Engineer: The target is a protein-L-isoaspartate O-methyltransferase family protein from Mesorhizobium.

Target sequence (residues named without a prefix): HEAVLEIGTGLGYQTAILAELAGHVWSVEIIEEFASHAEALLQDLGLSNVSIRVGDGSRGWPEHAPFDKILVSVAAGRAPPALLEQLKPGGRLVLPVGPELGQLLTVIDKDSAGQLKTRKIIPVRFSRLETV

Starting antibody Fv (heavy chain H:, light chain L:, each numbered sequentially): VH: EVQLQQSGPELVQPGASVKISCKTSGYTFTNNVMHWVKQSHGKSLEWIGGIVIFWDDTSYKQSFKDKATLTVDKSSSTAYMELNSLTSEDSAVYYCATQALAYWGQGTLVTVSA VL: DILLTQSPAILSVSPGERVSFSCRASQSISKYLHWFQQRINGSPRLLIEYASYPESGIPSRFSGSGSGTDFTLTINSVESEDIADYYCQQDDRETLTFGSGTKLEIK

Predicted starting complex, target first:
């Protein structure tokens, strides 16, 4: 029932899980070969509520924004502004933030007035968000 | 208020070891990396290493791997750096720093006398 | 290790002048470049994070720019309290490195 944006499709495993829990999953992957593999996997699993795009995840997917939840599976130095803008009021963004040594899994909630509340959860080590 | 309080100056003989403490307050100790930085007199800053406190996971600059040992005591929110086999080249001010180097201790002067 | 080259080693300027500090990385570090001030007998102080974002409480005369390999710290109108050493620092990978520093002197 919710619109979910995933940044970092990878091979599609997490994407498939999200598709079982959400109304539609919009997933962005910068590596074309991974995106193709993920599309094949989702077809084999019979999951039709997923759209995958090859591109720069830091820009989100504005054509289908805003999103109820945004899940980022790659790390960024700072939360990308486009993802914060594309988050619905009442929405939640989850992402690793920080340099390779010292990334923190971070939850950012947007309230009904558009104000952001940030919680830093635990140190993690994710692959870096690549941009073009 | 975030505070990092380092132990006091050390005067030691060559070949000895020293353990510097960095006691912290005002933030969540375990959700951070504690970094250690060396500054020899009149020289630039040199990163020694860091410890991801939650995981007790250390990373060292290669030149310091056999010189420095980083540990933490989570119950007291205190980080430690031990320097072994000291020589005159180890004479320096040593800093602890956290939150991506936004907060620094006051520095600990280590002097290795001949 | 990623080498950060700062130039010049010493800048000597008069109060009120605009001054720029250069930092060049040996490989692209994106925007993972940070600037520090260190006054005599003091601990380093973070001025600018991620190339261009000033820390809270930093005077507006300080600004940063750059991406990739070339980065600049600028003081728009130098004041006497700005006498210090200035360092760039990167944390793009698992290790952190600092530049050699630039000393700012006021005539």
């Amino acid at each position: 029932h919710e619109a979910v944006l995933e940044i970092g499709t990878g091979l599609g495993y997490q994407t498939a899980i999200l598709a079982e829990l959400a109304g539609h999953v919009w997933s962005v992957e910068i590596i074309e070969e991974f995106a193709s593999h993920a599309e094949a996997l989702l077809q084999d699993l019979g999951l039709s509520n997923v759209s995958i795009r090859v591109g720069d995840g830091s820009r989100g997917w504005p054509e289908h924004a805003p999103f109820d939840k945004i899940l980022v599976s790659v790390a960024a130095g700072r939360a990308p502004p486009a993802l914060l803008e594309q988050l619905k009021p009442g929405g939640r963004l989850v992402l690793p933030v920080g340099p390779e040594l010292g990334q923190l899994l971070t939850v950012i909630d947007k309230d009904s007035a558009g104000q952001l509340k940030t919680r830093k959860i635990i140190p993690v080590r994710f692959s870096r968000l690549e941009t073009v | 208020e975030v505070q990092l309080q380092q132990s006091g100056p050390e005067l030691v003989q060559p070949g000895a070891s020293v353990k510097i403490s960095c006691k912290t307050s005002g933030y969540t100790f375990t959700n951070n990396v504690m970094h250690w930085v060396k500054q020899s007199h009149g020289k630039s800053l040199e990163w020694i290493g860091g410890i991801v406190i939650f995981w007790d996971d250390t990373s060292y600059k290669q030149s310091f791997k056999d010189k420095a040992t980083l540990t933490v005591d989570k119950s007291s929110s205190t980080a430690y750096m031990e320097l072994n086999s000291l020589t005159s080249e180890d004479s320096a001010v040593y800093y602890c720093a956290t939150q991506a180097l936004a907060y620094w201790g006051q520095g600990t002067l280590v002097t290795v006398s001949a | 290790d990623i080498l950060l080259t700062q130039s010049p080693a010493i800048l000597s300027v008069s109060p009120g002048e605009r001054v720029s500090f250069s930092c060049r990385a040996s490989q692209s570090i994106s925007k993972y470049l940070h600037w520090f001030q260190q006054r005599i007998n003091g601990s380093p102080r973070l001025l600018i994070e991620y190339a261009s974002y000033p820390e809270s409480g930093i005077p507006s005369r300080f600004s940063g720019s750059g991406s990739g390999t070339d980065f600049t710290l600028t003081i728009n109108s130098v004041e006497s309290e700005d006498i210090a050493d200035y360092y760039c620092q990167q944390d793009d990978r698992e290790t952190l490195t600092f530049g050699s520093g630039t000393k700012l002197e006021i005539k």

All structures and binding effects here are computed, not measured.

L:D91, in CDR-L3, rests against the target's P99. What does L:D91E do to binding?

Analyst: It is predicted to impair it severely. No reliable pose emerges, but the longer acid may fit poorly beside P99.

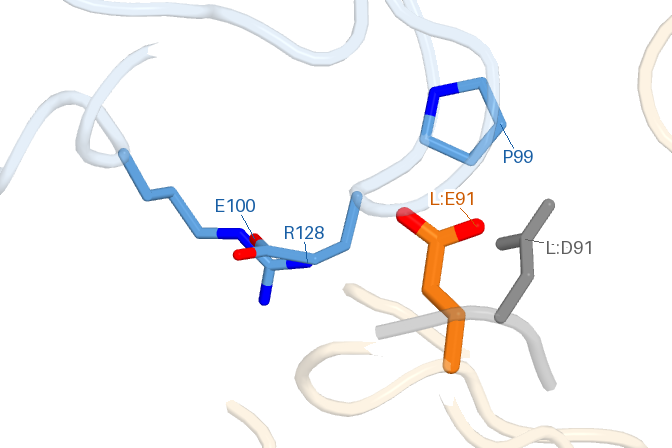
L:D91E near P99, E100 and R128, with the old side chain gray, the new one orange and target residues blue. In every panel, a dashed line is a polar contact in that particular model; the description keeps to bonds found in a majority of the models.

Engineer: H:T30, in CDR-H1, only grazes P123. Does H:T30S make the binder less effective?

Analyst: No, it is predicted to be about equally effective. Serine grazes P123 too, so threonine's methyl group seems dispensable.

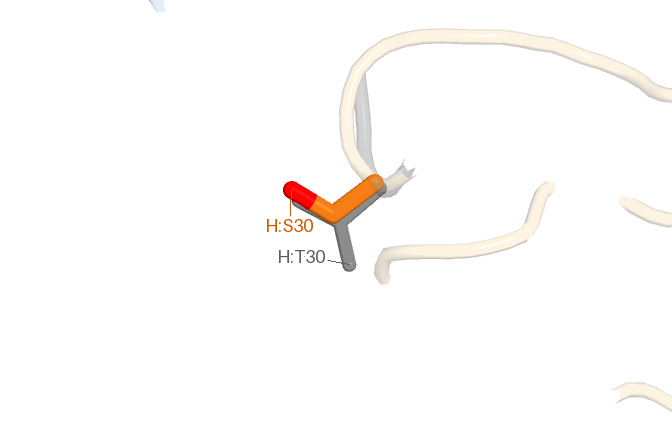
H:T30S, with no target residue close enough to draw.

Engineer: L:Y50, in CDR-L2, lies against G77 and R78 and hydrogen-bonds to G77's backbone, while L:D91 touches P99. Would L:Y50S/L:D91M bind more weakly or more strongly?

Analyst: Far more weakly, by prediction, and without a dependable pose. Serine may lose packing and methionine may crowd P99, but their effects can't be separated.

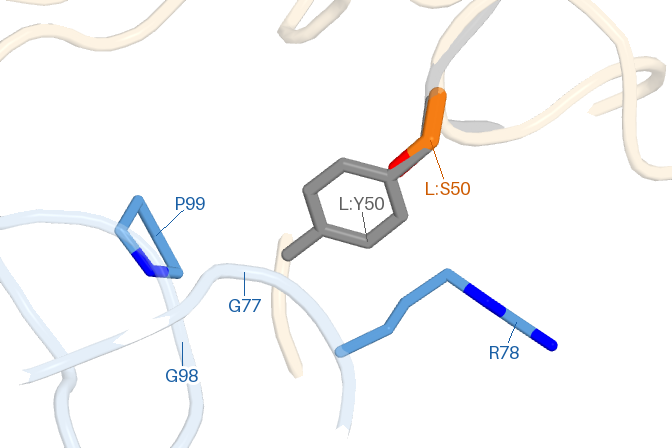
L:Y50S, with the mutant laid onto the earlier pose, near G77, R78, G98 and P99.

Engineer: H:N31, in CDR-H1, hydrogen-bonds to the backbone of I121. Is H:N31L likely to gain or lose affinity?

Analyst: A large gain is predicted, and this mutant becomes the template for further swaps. Leucine gives up the hydrogen bond and settles against L104 and K120. Burying nonpolar surface probably pays better than a polar bond that competes with water.

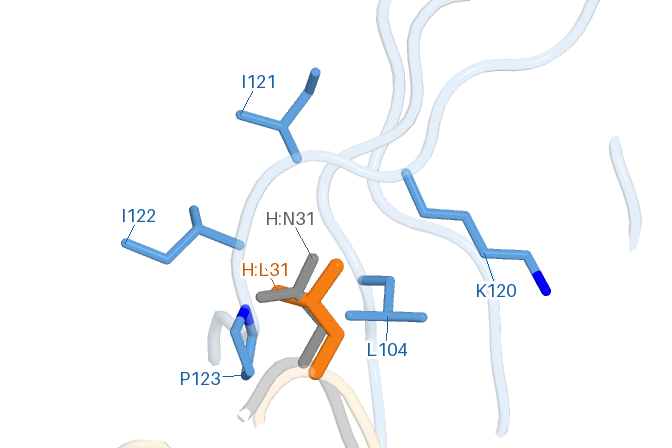
H:N31L beside L104, K120, I121, I122 and P123.

Engineer: L:E94, in CDR-L3, touches E100, another acid. Would ordering L:E94T give me a better binder?

Analyst: No, an equivalent one is expected. Threonine still touches E100 and removes the like-charge pairing. The contacts don't explain why that brings no gain.

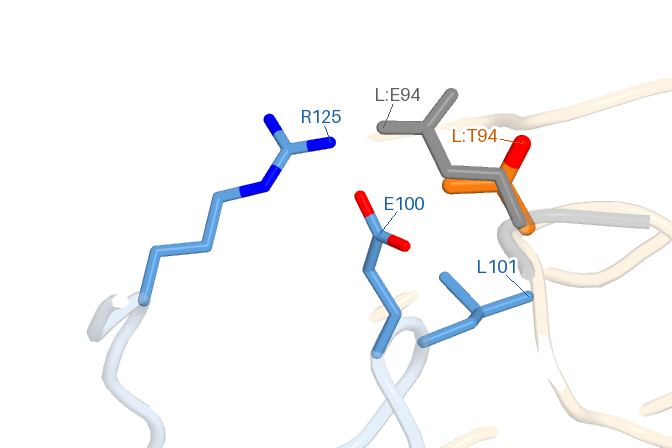
L:E94T near E100, L101 and R125.

Engineer: L:R93, in the same loop, sits near R128, another positive charge. How does L:R93K affect binding?

Analyst: No real effect is predicted. Lysine keeps a positive charge near R128, so any repulsion presumably remains.

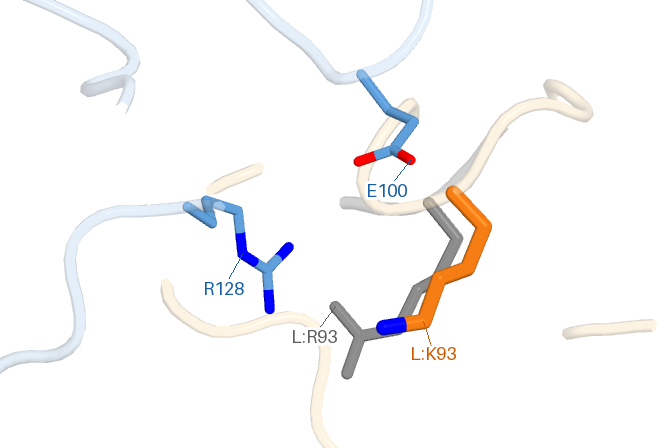
L:R93K near E100 and R128.

Engineer: H:H35, in CDR-H1, contacts the target's L101. Does H:H35Y make the binder less effective?

Analyst: Yes, according to the prediction. Tyrosine still touches L101 and adds a hydrogen bond to its backbone, while H:A100 gains contact with P99. These additions don't explain the loss, though the larger ring might strain its surroundings.

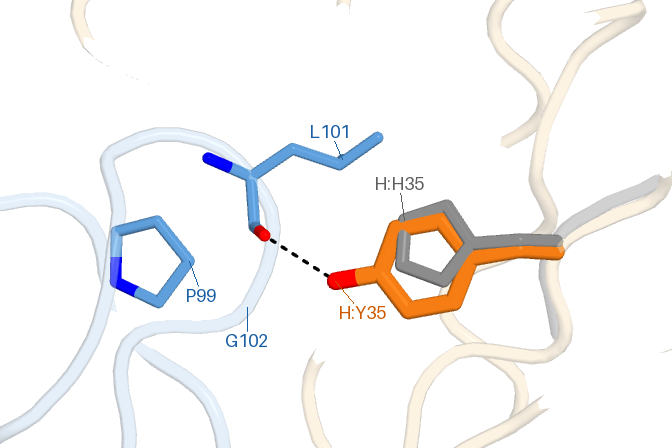
H:H35Y beside P99, L101 and G102.

Engineer: Framework residue L:E49 forms a salt bridge with R78, and L:D91 meets P99. Would L:E49L/L:D91E bind more weakly or more strongly than the template?

Analyst: Much weaker binding is predicted, with no trustworthy pose. L:D91E alone does similar harm to the starting design, so the salt bridge's value stays unknown.

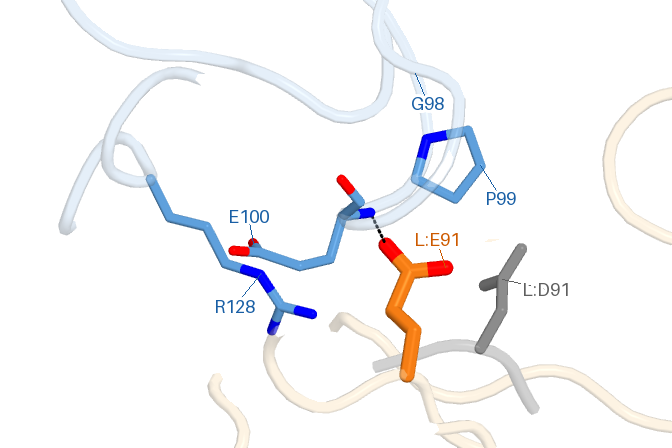
L:D91E near G98, P99, E100 and R128.

Engineer: L:D92, in CDR-L3, holds R128 through a salt bridge and a hydrogen bond from its own backbone. Should L:D92Y gain or lose affinity?

Analyst: It is expected to gain, and it joins H:N31L in the template. The backbone bond stays, and packing against R128 replaces the salt bridge. Elsewhere, L101 gains contact with L:E94 and loses it with H:H35. An aromatic face may suit arginine's flat, charged group better than an acid does here.

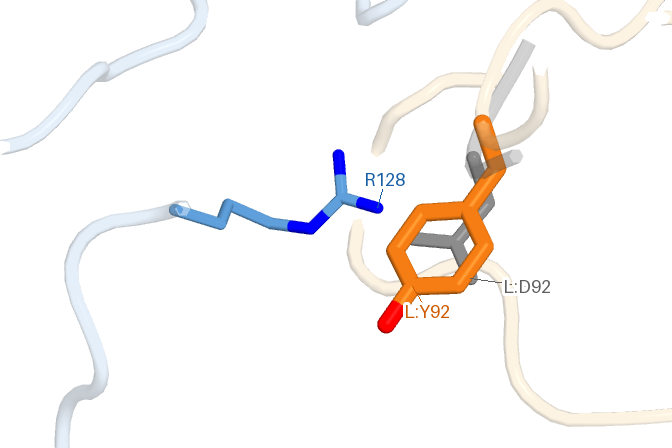
L:D92Y beside R128.

Engineer: With L:Y92 now lying against R128, would ordering L:Y92H give me a better binder?

Analyst: No, a worse one is predicted. The backbone bond survives, but the packing goes, and L:R93 is no longer close to R128. The smaller ring probably covers arginine less well.

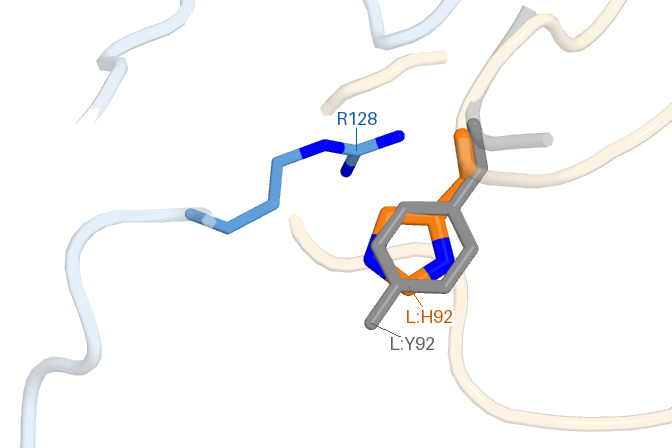
L:Y92H beside R128.

Engineer: In this template, L:R93 still sits near R128. What does L:R93K do to binding here?

Analyst: Essentially nothing, as modelled. Lysine leaves R128 and just brushes E100, suggesting that the like-charge pairing costs little.

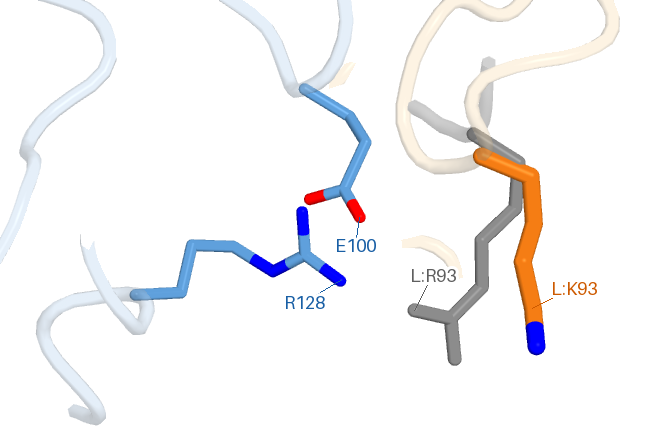
L:R93K with E100 and R128.

Engineer: L:Y50 rests on G77 and R78, now without its hydrogen bond. Does L:Y50F make the binder less effective?

Analyst: No, predicted binding is about the same. Phenylalanine keeps both contacts, so the hydroxyl appears unnecessary.

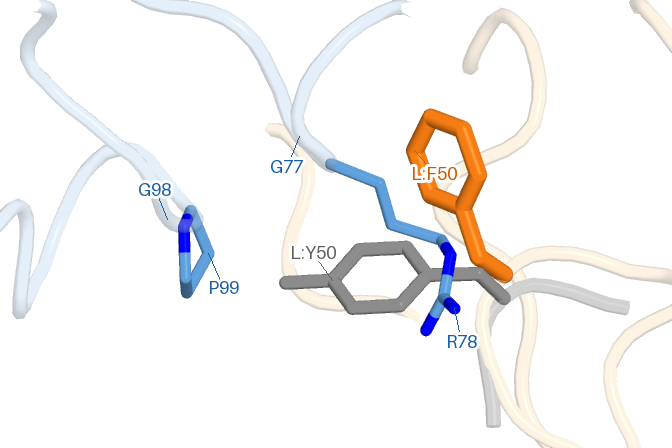
L:Y50F near G77, R78, G98 and P99.

Engineer: L:P54, in CDR-L2, has no consistent target contact. Would L:P54L bind more weakly or more strongly?

Analyst: Probably neither; the predictions are roughly equal. Leucine finds no lasting contact either, which likely explains it.

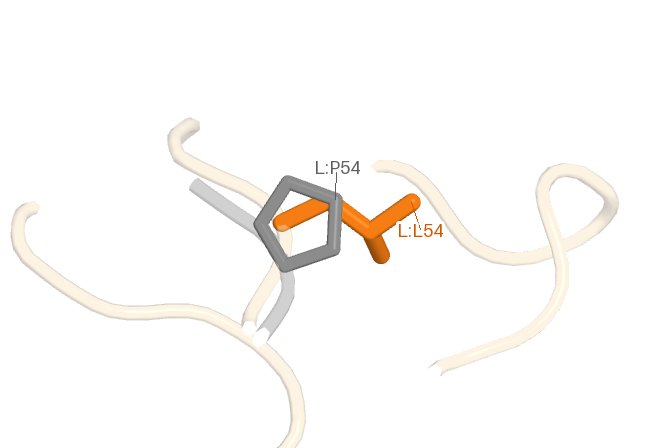
L:P54L, with no target residue near enough to show.

Engineer: Its neighbour L:Y53 leans on R78. Is L:Y53F likely to gain or lose affinity?

Analyst: Affinity is expected to hold. Phenylalanine also leans on R78, so the ring seems sufficient.

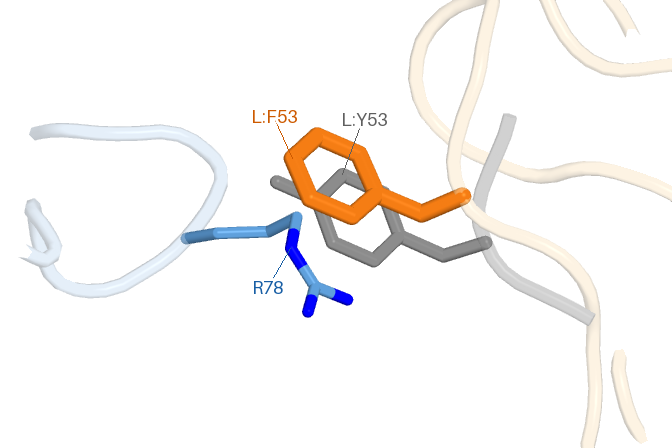
L:Y53F beside R78.

Engineer: Returning to L:Y50 and its contacts with G77 and R78, would ordering L:Y50M give me a better binder?

Analyst: No, a comparable one is predicted. Methionine reaches both residues, suggesting that a sizeable nonpolar chain can stand in for the ring.

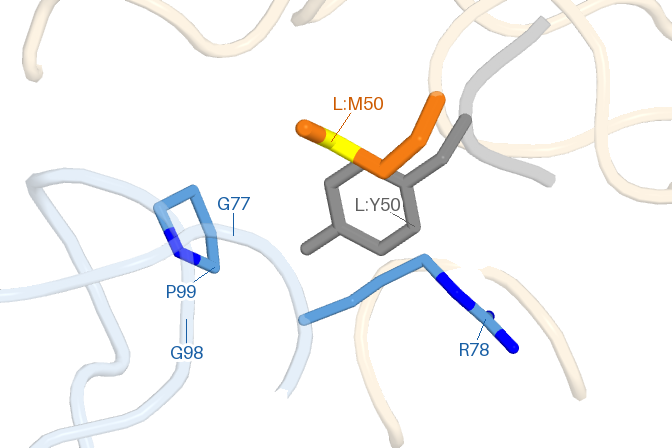
L:Y50M near G77, R78, G98 and P99.

Engineer: L:D91 touches P99, and L:R93 is near R128. How does L:D91F/L:R93Y affect binding?

Analyst: It impairs predicted binding. L:F91 keeps P99 and adds a backbone-to-backbone hydrogen bond with E100, which L:Y93 grazes. H:V52 and H:S59 gain contact with L101, and L:E94 is no longer close to E100. However, H:L31 loses K120 and L:Y32 loses P99. The added rings may shift the whole interface, though neither swap can be blamed alone.

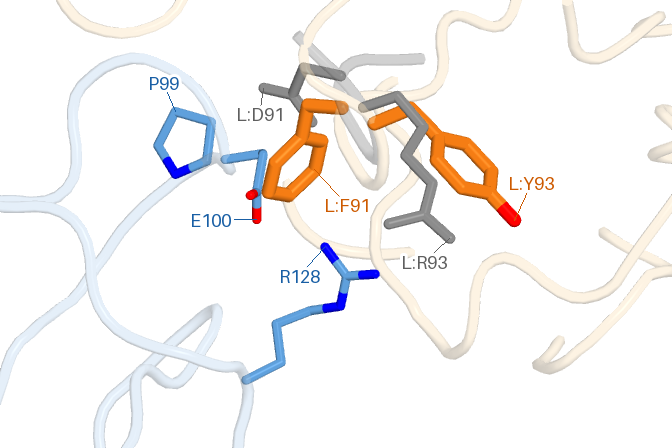
L:D91F/L:R93Y near P99, E100 and R128.

Engineer: L:R93 neighbours R128, while L:E94 lies near E100, touches L101 and forms a salt bridge with R125. Does L:R93K/L:E94T make the binder less effective?

Analyst: No, it is predicted to be more effective, and both swaps enter the template. L:K93 skims E100. L:T94 keeps L101, hydrogen-bonds to E100 and R125, and also bonds to E100 through its own backbone. A neutral hydroxyl may suit a site bordered by opposite charges. Still, neither swap helps in its single mutants, and L:E94T is untested alone alongside L:Y92, so the credit stays with the pair.

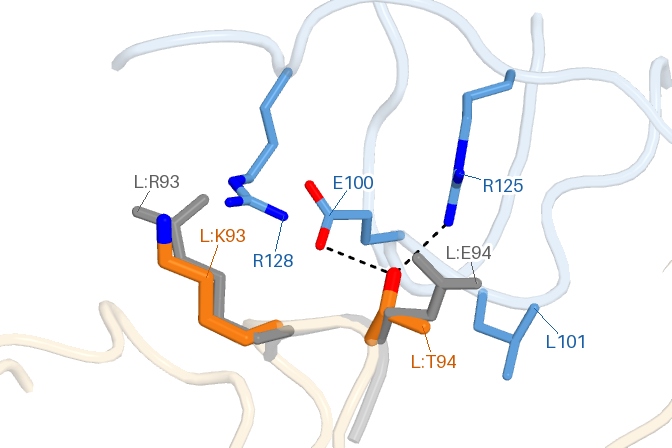
L:R93K/L:E94T among E100, L101, R125 and R128.

Engineer: Which design is best overall?

Analyst: The one carrying H:N31L/L:D92Y/L:R93K/L:E94T. It is predicted to bind far better than the start, with a confidently modelled interface.

Its sequence: VH: EVQLQQSGPELVQPGASVKISCKTSGYTFTLNVMHWVKQSHGKSLEWIGGIVIFWDDTSYKQSFKDKATLTVDKSSSTAYMELNSLTSEDSAVYYCATQALAYWGQGTLVTVSA VL: DILLTQSPAILSVSPGERVSFSCRASQSISKYLHWFQQRINGSPRLLIEYASYPESGIPSRFSGSGSGTDFTLTINSVESEDIADYYCQQDYKTTLTFGSGTKLEIK

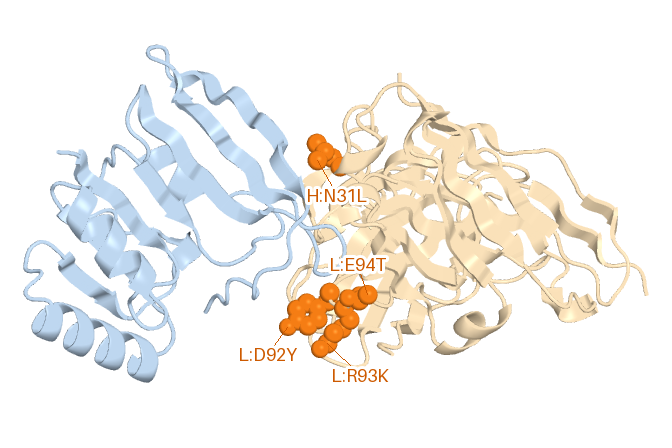
The whole final complex, with the target pale blue, the binder pale orange and side chains that differ from the start as orange spheres.

Engineer: What does this target want from a binder?

Analyst: The predictions favor nonpolar packing along its strands, notably leucine at H:31 against L104 and K120. Nearby, H:V52, H:F54 and H:W55 cover the I122 and P123 patch. On the loops, H:V33 and H:W47 meet L101, and L:Y32 meets G77, P99 and R128. Those unchanged residues are supported by modelled contacts only.

In CDR-L3, the predictions favor the short aspartate at L:91 against P99, tyrosine at L:92 against R128, and threonine at L:94 between E100 and R125, paired with lysine at L:93. Around R78, where L:E49 keeps its salt bridge, there is more freedom: L:50 accepts tyrosine, phenylalanine or methionine, and L:53 takes tyrosine or phenylalanine.

They argue against glutamate at L:91 and, less certainly, other larger residues there, as well as histidine at L:92 and tyrosine at H:35.